# Shaping a nanobody against a DUF302 protein

The target was a DUF302 domain-containing protein, or possibly a single domain of it. The site combined a beta strand, whose backbone offered hydrogen bonds, with a largely hydrophobic patch on the C-terminal helix.

Target sequence: MKVSLSTTREKTTLAPTQLLIFGNPKVGTPLMKCGRTVAIDLPQKLLVWQNSEGTTSVAYNDPVYLGKRHQLSQACNALLKKVAGVLEAIALDAIR

Starting nanobody: QVQLQESGGGLVQAGGSLRLSCAASGSISSISTYGWYRQAPGKEREFVATIDHLGRAYYADSVKGRFTISRDNAKNTVYLQMNSLKPEDTAVYYCAVKVFYRGLTVEITTYWGQGTQVTVSS

Folding the sequences together gives this model.
């Protein structure tokens, strides 16, 4: 799901920015079992924007950070690494 | 911020060789991919070659066997060795890099050089 982010109401402007929102219950549900509050940061999302000098950037939450933020058990580190790999692949494809 | 400085372009006769260089400087955390692209007058920018962080190279069909991409990680520099040059290789050549920045988020930014002219005369 793509969501265009804009502050174009009235005089406030934001350069074109897109938010890609995507989820897989086969990944999200196990993450919530690790720590329910991680759900506030789900589904995973990827931000894409143009910088003022014309370069393109992509950003997403580091799953290591999400594990720390929600105090997920160390037993879930392998899952967080798999999520990190998937997010990196999607990010590289999106910036292509 | 990353700055890219291309060099090595110029005028060369068909059959000749040129070596392009592109040095990256600035706030470089890690470079995932270097790429070379080119744009001839009146045409869209096209892919020439990429080299990833594992040293795997990919080439456009039109340049395979003639061009070689390489990287020097110690110097944050990518090279394009162009042999057996043809007039249709005439274009502005751009380098591009994808740079990773890791913190609370993972950010990937593509940076582009300003381009270097390559002209191949018959």
């Amino acid at each position: 799901m793509k969501v265009s982010l804009s502050t174009t109401r009235e005089k406030t402007t934001l350069a074109p920015t897109q938010l890609l929102i995507f989820g897989n219950p086969k990944v999200g549900t196990p993450l919530m079992k690790c720590g329910r509050t991680v759900a506030i940061d789900l589904p995973q999302k990827l931000l894409v924007w143009q910088n003022s000098e014309g370069t393109t950037s992509v950003a997403y939450n580091d799953p290591v950070y999400l594990g720390k933020r929600h105090q997920l058990s160390q037993a879930c580190n392998a899952l967080l690494k798999k999520v990190a790999g998937v997010l990196e692949a999607i990010a590289l494809d999106a910036i292509r | 911020q990353v700055q890219l400085q291309e060099s090595g372009g110029g005028l060369v006769q068909a059959g000749g060789s040129l070596r392009l260089s592109c040095a990256a400087s600035g706030s470089i955390s890690s470079i995932s991919t270097y790429g070379w692209y080119r744009q001839a007058p009146g045409k869209e920018r096209e892919f020439v070659a990429t080299i990833d962080h594992l040293g795997r190279a990919y080439y456009a069909d039109s340049v395979k066997g003639r061009f070689t991409i390489s990287r020097d990680n110690a110097k944050n520099t990518v090279y394009l060795q162009m042999n057996s040059l043809k007039p249709e290789d005439t274009a502005v050549y751009y380098c591009a890099v994808k740079v990773f920045y890791r913190g609370l988020t993972v950010e990937i930014t593509t940076y582009w050089g300003q381009g270097t002219q390559v002209t191949v005369s018959s």

Residues are numbered sequentially along each chain, not by an antibody scheme. All structures and binding effects here were computed rather than measured.

In the starting model, the nanobody's CDR3 loop lay alongside the strand, with its L104, V106, I108 and T110 forming backbone hydrogen bonds to target D62, Y60, V58 and T56, respectively. Nanobody K98, F100 and I108 rested against the helix, and its R102 formed a salt bridge with target E88. Each candidate was made from the best design so far, the incumbent, and compared with it. All mutations were in the nanobody.

## Along the paired strand

The first candidate, V106L, changed a valine that sat against target Y60 and D62. This variant was predicted to bind worse. It could not be placed reliably on the target, so there were no contacts to explain why.

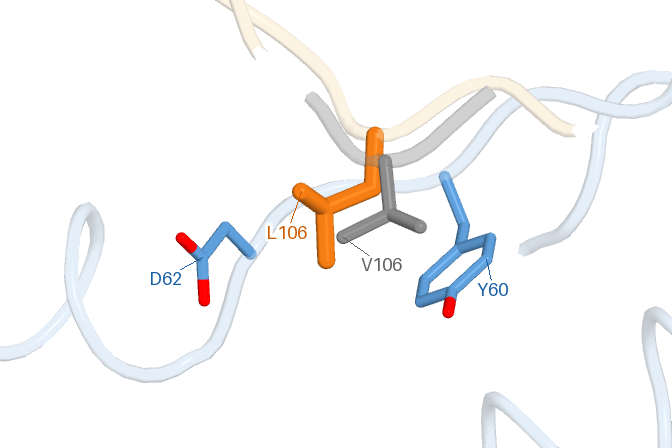
V106L beside target Y60 and D62, with the old side chain in gray, the new one in orange and target residues in blue. These views use one predicted model apiece and draw its polar contacts as dashes; the text goes by what most predictions agree on, which may be fewer bonds.

Y111V replaced a tyrosine that only grazed target T55. Next to the incumbent, the variant was expected to bind about equally well, and it was not kept. The valine found no lasting contact, but nanobody W112 settled against T55, perhaps making up for the little that was lost.

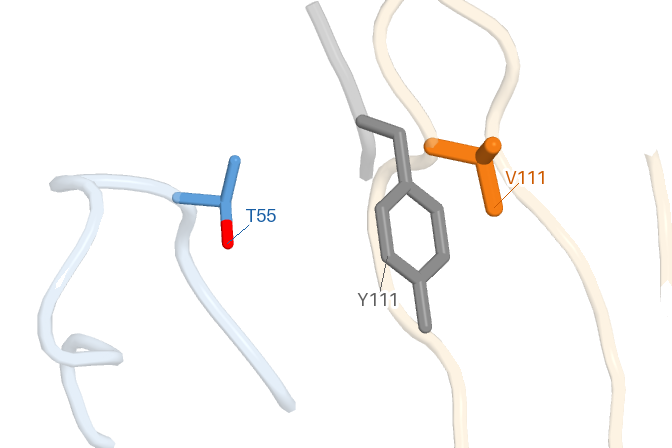
Y111V near target T55.

L104R changed a leucine that leaned on target Y65 while its backbone bonded to target D62. Predicted affinity went up, and this candidate became the incumbent. Arginine made the same contacts, so these alone did not explain the gain. Its long stem may have preserved the packing while its positive charge suited the nearby acidic D62.

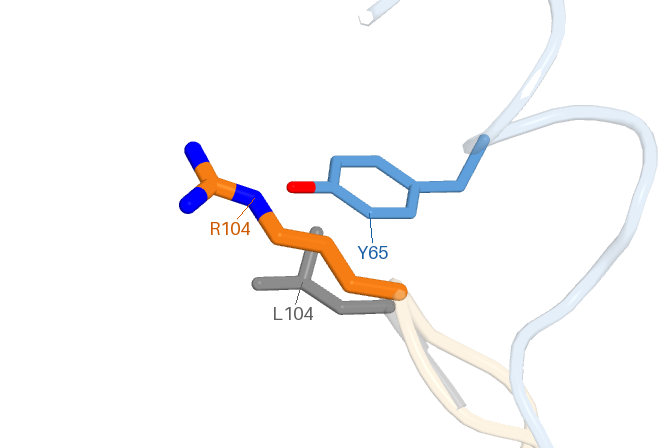
L104R next to target Y65.

T110D altered the threonine whose backbone paired with target T56. With the mutation in place, the modelled complex was about as tight as before, and the incumbent stayed. Aspartate retained the pairing and also met target I95, to no evident benefit.

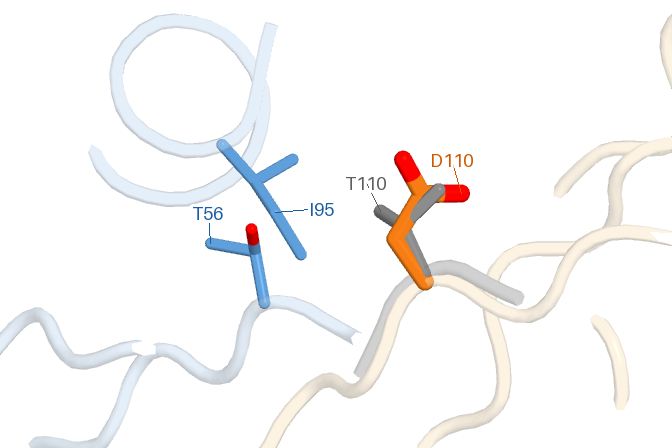
T110D with target T56 and I95.

V106W put tryptophan in place of the valine against target Y60 and D62. What it produced was far weaker predicted binding. No trustworthy arrangement of the complex emerged, though a plausible reading is that the bulky ring did not fit beside the paired strands.

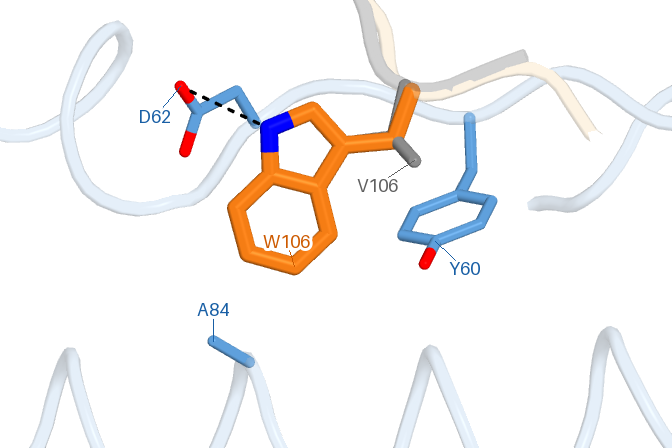
V106W among target Y60, D62 and A84.

The next candidate combined R104L, at the contact with target Y65, and T109Y, at a threonine hydrogen-bonded to target S57. It was predicted to bind worse. Leucine still met Y65, while tyrosine lay against target W49 and S57 without the hydrogen bond. Nanobody W112 reached target T55, but E107 and I108 lost touch with target W49 and L92, respectively. Undoing L104R probably contributed, leaving the tyrosine's share unclear.

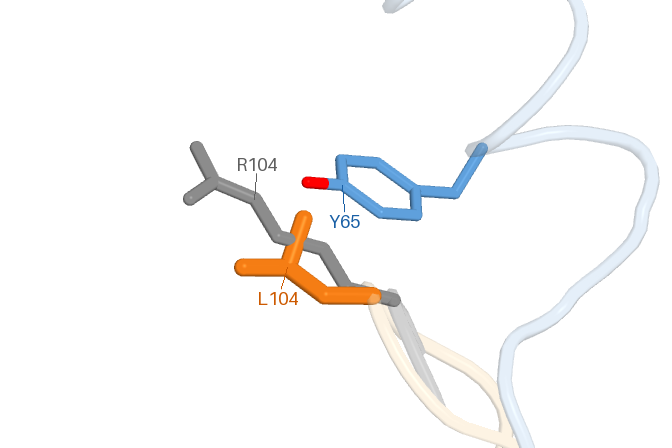
R104L beside target Y65.

## The middle of CDR3 and its flanks

E107I replaced a glutamate resting on target W49. Compared with the incumbent, the variant was computed to bind better, and I107 was carried forward with R104. Isoleucine only brushed target W49, S57, V58 and A59, and nanobody I108 stopped packing against V58. With such light contacts, the gain may have come from removing a charge near a hydrophobic surface, or from isoleucine's beta branching, a fork next to the backbone that favors strands.

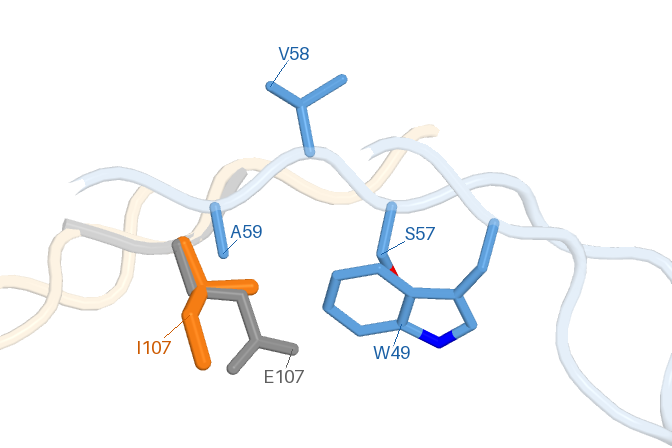
E107I with target W49, S57, V58 and A59.

K98L and V106G together changed the lysine against target I95 and the valine against target Y60 and D62. Predicted affinity fell. The leucine reached both L92 and I95 on the target, whereas glycine kept only its backbone bond. Nanobody I107 settled onto target A59, and I108 traded target L92 for Y60. Glycine's flexibility and missing side chain were likely costs, although neither mutation was tested alone.

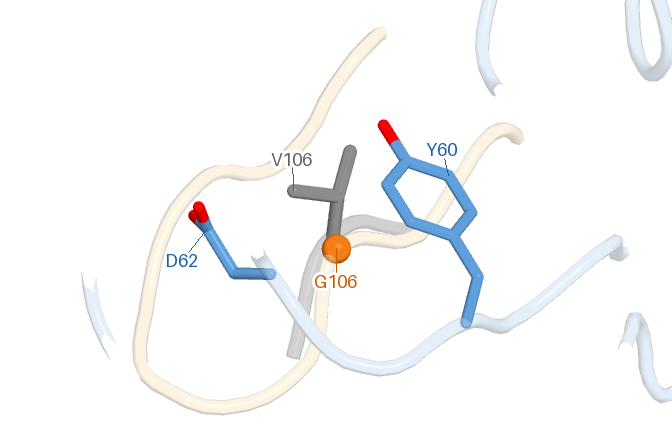
V106G beside target Y60 and D62.

I108L changed a residue nestled against target A91, L92 and I95, and came with Y111N, at a tyrosine by then resting on target T55. With both introduced, the modelled complex was about as tight, so neither was kept. Leucine preserved the contacts at 108, while asparagine had no stable partner. Nanobody T109 packed against target S57, and T110 lost its backbone bond to target T56. The helix patch appeared to accept either hydrophobic isomer.

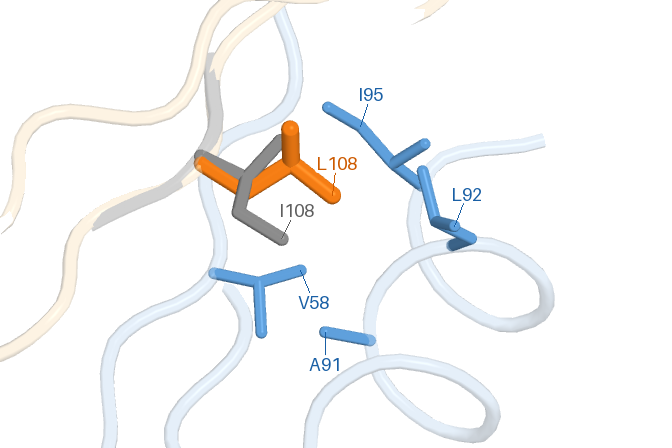
I108L among target V58, A91, L92 and I95.

V106Y again replaced the valine lying against target Y60 and D62. The result was weaker predicted binding. Tyrosine kept those contacts and added a hydrogen bond to D62, but nanobody F100 left target L92 and R102 lost its salt bridge to target E88. Accommodating the ring may have disturbed the loop's hold on the helix.

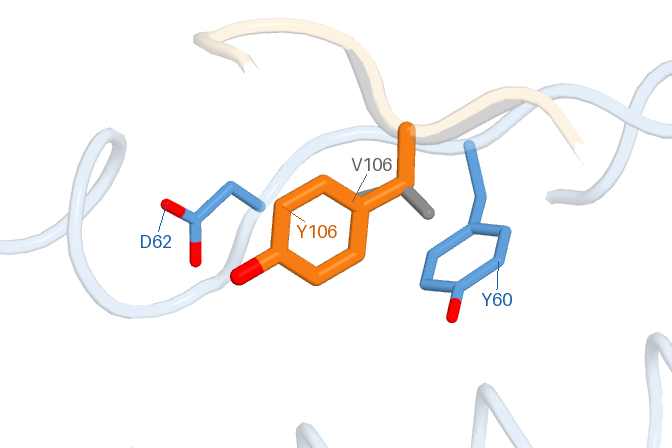
V106Y next to target Y60 and D62.

R104G removed the side chain that lay on target Y65. The variant was expected to bind worse. The backbone bond to target D62 survived, but the Y65 contact vanished, suggesting that the side chain contributed beyond strand pairing.

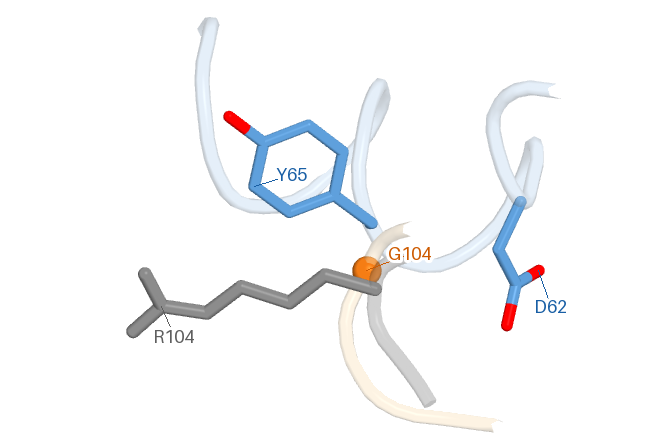
R104G with target D62 and Y65.

I107L swapped the isoleucine skimming target W49, S57, V58 and A59 for its isomer. Against the incumbent, it was predicted to bind less well. Leucine packed against W49, while nanobody I108 lost target L92. Because the isomers are similarly hydrophobic, shape or strand preference probably mattered here.

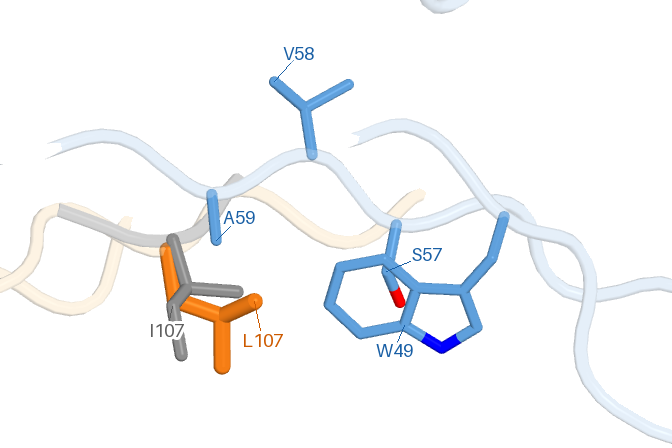
I107L near target W49, S57, V58 and A59.

V106I added a carbon to the valine contacting target Y60 and D62. Predicted affinity stayed about the same, and valine remained. Isoleucine preserved the contacts, and nanobody T110 gained a hydrogen bond to the backbone of target I95. Set beside leucine, the aromatics and glycine, this pointed to a preference for compact, beta-branched residues at 106.

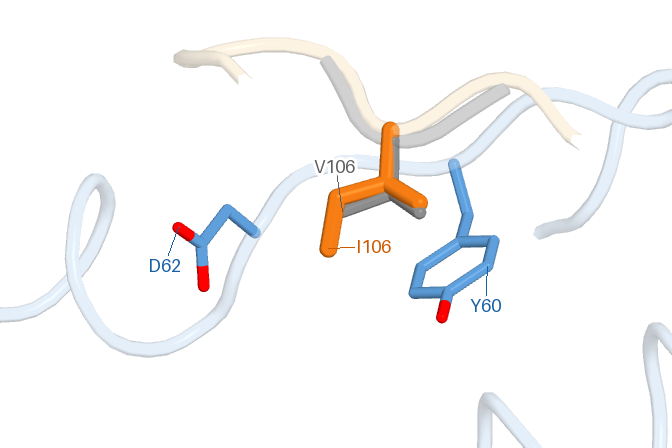
V106I beside target Y60 and D62.

## Around the C-terminal helix

T109H and T110W replaced threonines that hydrogen-bonded to target S57 and the backbone of target T56, respectively. When both were introduced, the modelled complex was weaker. Histidine still bonded to S57, while tryptophan lay against target I95 and gave up the T56 pairing. Fraying at this end of the strand was one possible cause, but the two effects could not be separated.

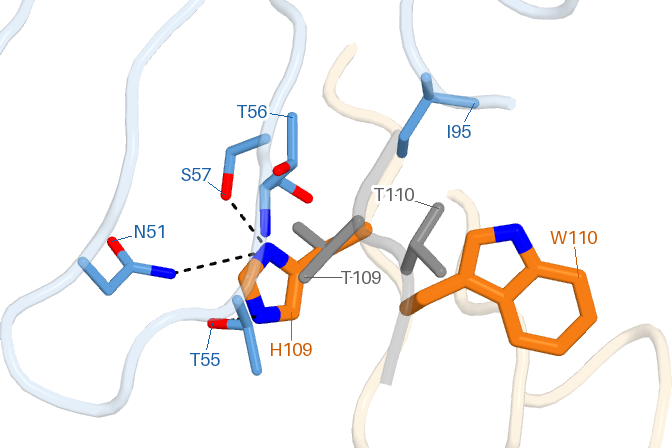
T109H and T110W with target N51, T55, T56, S57 and I95.

F100A removed a ring that rested on target E88 and L92. It produced essentially unaltered predicted binding and was not adopted. Alanine made no persistent contact, so the ring apparently contributed less than its position suggested.

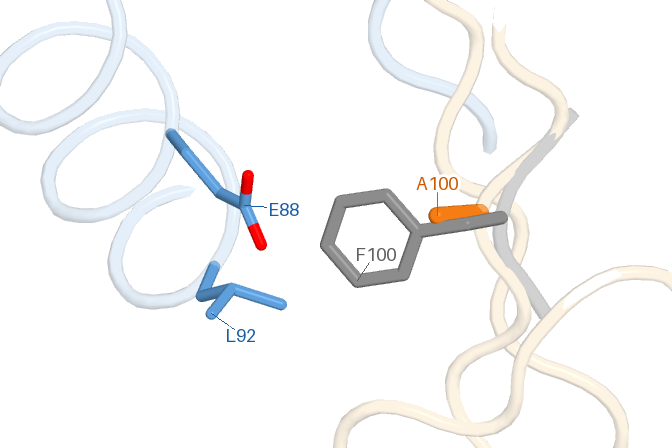
F100A near target E88 and L92.

T33I changed a CDR1 residue with no consistent target contact, and T110R changed the backbone partner of target T56. The double variant was predicted to bind better and became the incumbent. I33 met target L92, and nanobody I108 again packed against target V58. R110 kept the backbone pairing, lay against target I95, and added hydrogen bonds to T56 and to the backbone of target I95 and R96. Arginine suits the exposed carbonyls at a helix's end, and isoleucine suits its hydrophobic face, so either or both could have helped.

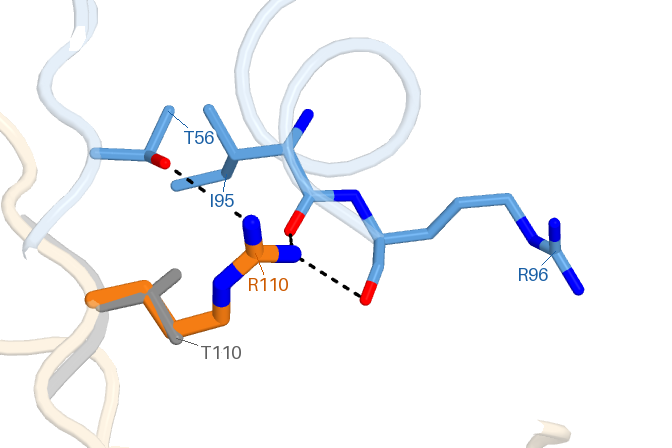
T110R with target T56, I95 and R96.

I107E and R110A changed the isoleucine lightly touching target W49 and its neighbors, and the arginine spanning target T56, I95 and R96. Predicted affinity dropped. Glutamate rested on W49, and alanine retained the backbone pairing and I95 contact but lost arginine's additional hydrogen bonds. Glutamate had already fared worse than isoleucine at 107, so the decline could not be assigned to those lost bonds alone.

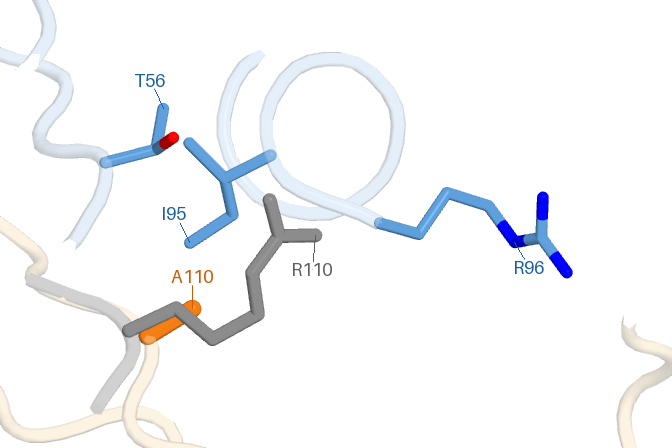
R110A beside target T56, I95 and R96.

## The whole interface

The best design carried T33I, L104R, E107I and T110R, and its predicted binding was far better than that of the starting nanobody. Its confidently modelled interface also included a hydrogen bond from nanobody framework residue Y37 to the backbone of target R96.

Final nanobody: QVQLQESGGGLVQAGGSLRLSCAASGSISSISIYGWYRQAPGKEREFVATIDHLGRAYYADSVKGRFTISRDNAKNTVYLQMNSLKPEDTAVYYCAVKVFYRGRTVIITRYWGQGTQVTVSS

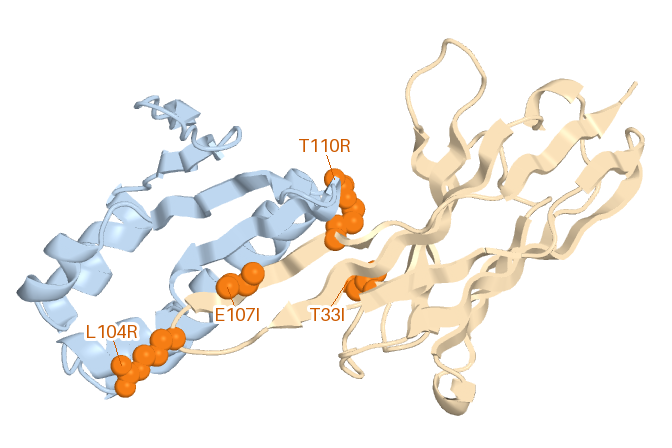
The final complex, with the target in pale blue, the nanobody in pale orange and side chains that differ from the start as orange spheres.

The predictions favored a binder that paired with the target strand through the backbone at positions 104, 106, 108 and 110. Within that stretch, they preferred beta branching, with valine or isoleucine at 106 and isoleucine at 107. Isoleucine, or apparently leucine, at 108 covered the helix's hydrophobic patch, and threonine at 109 bonded to target S57. Arginine did best at 104, against target Y65 and near D62. Arginine at 110, reaching the helix's end, was favored together with isoleucine at 33, against target L92. The nanobody's aromatic rings at 100 and 111 each seemed dispensable.

The predictions argued against leucine or aromatics at 106, glutamate or leucine at 107, and glycine at 104. Glycine at 106 and bulky rings at 109 and 110 also looked unpromising, though they were tried only alongside other mutations.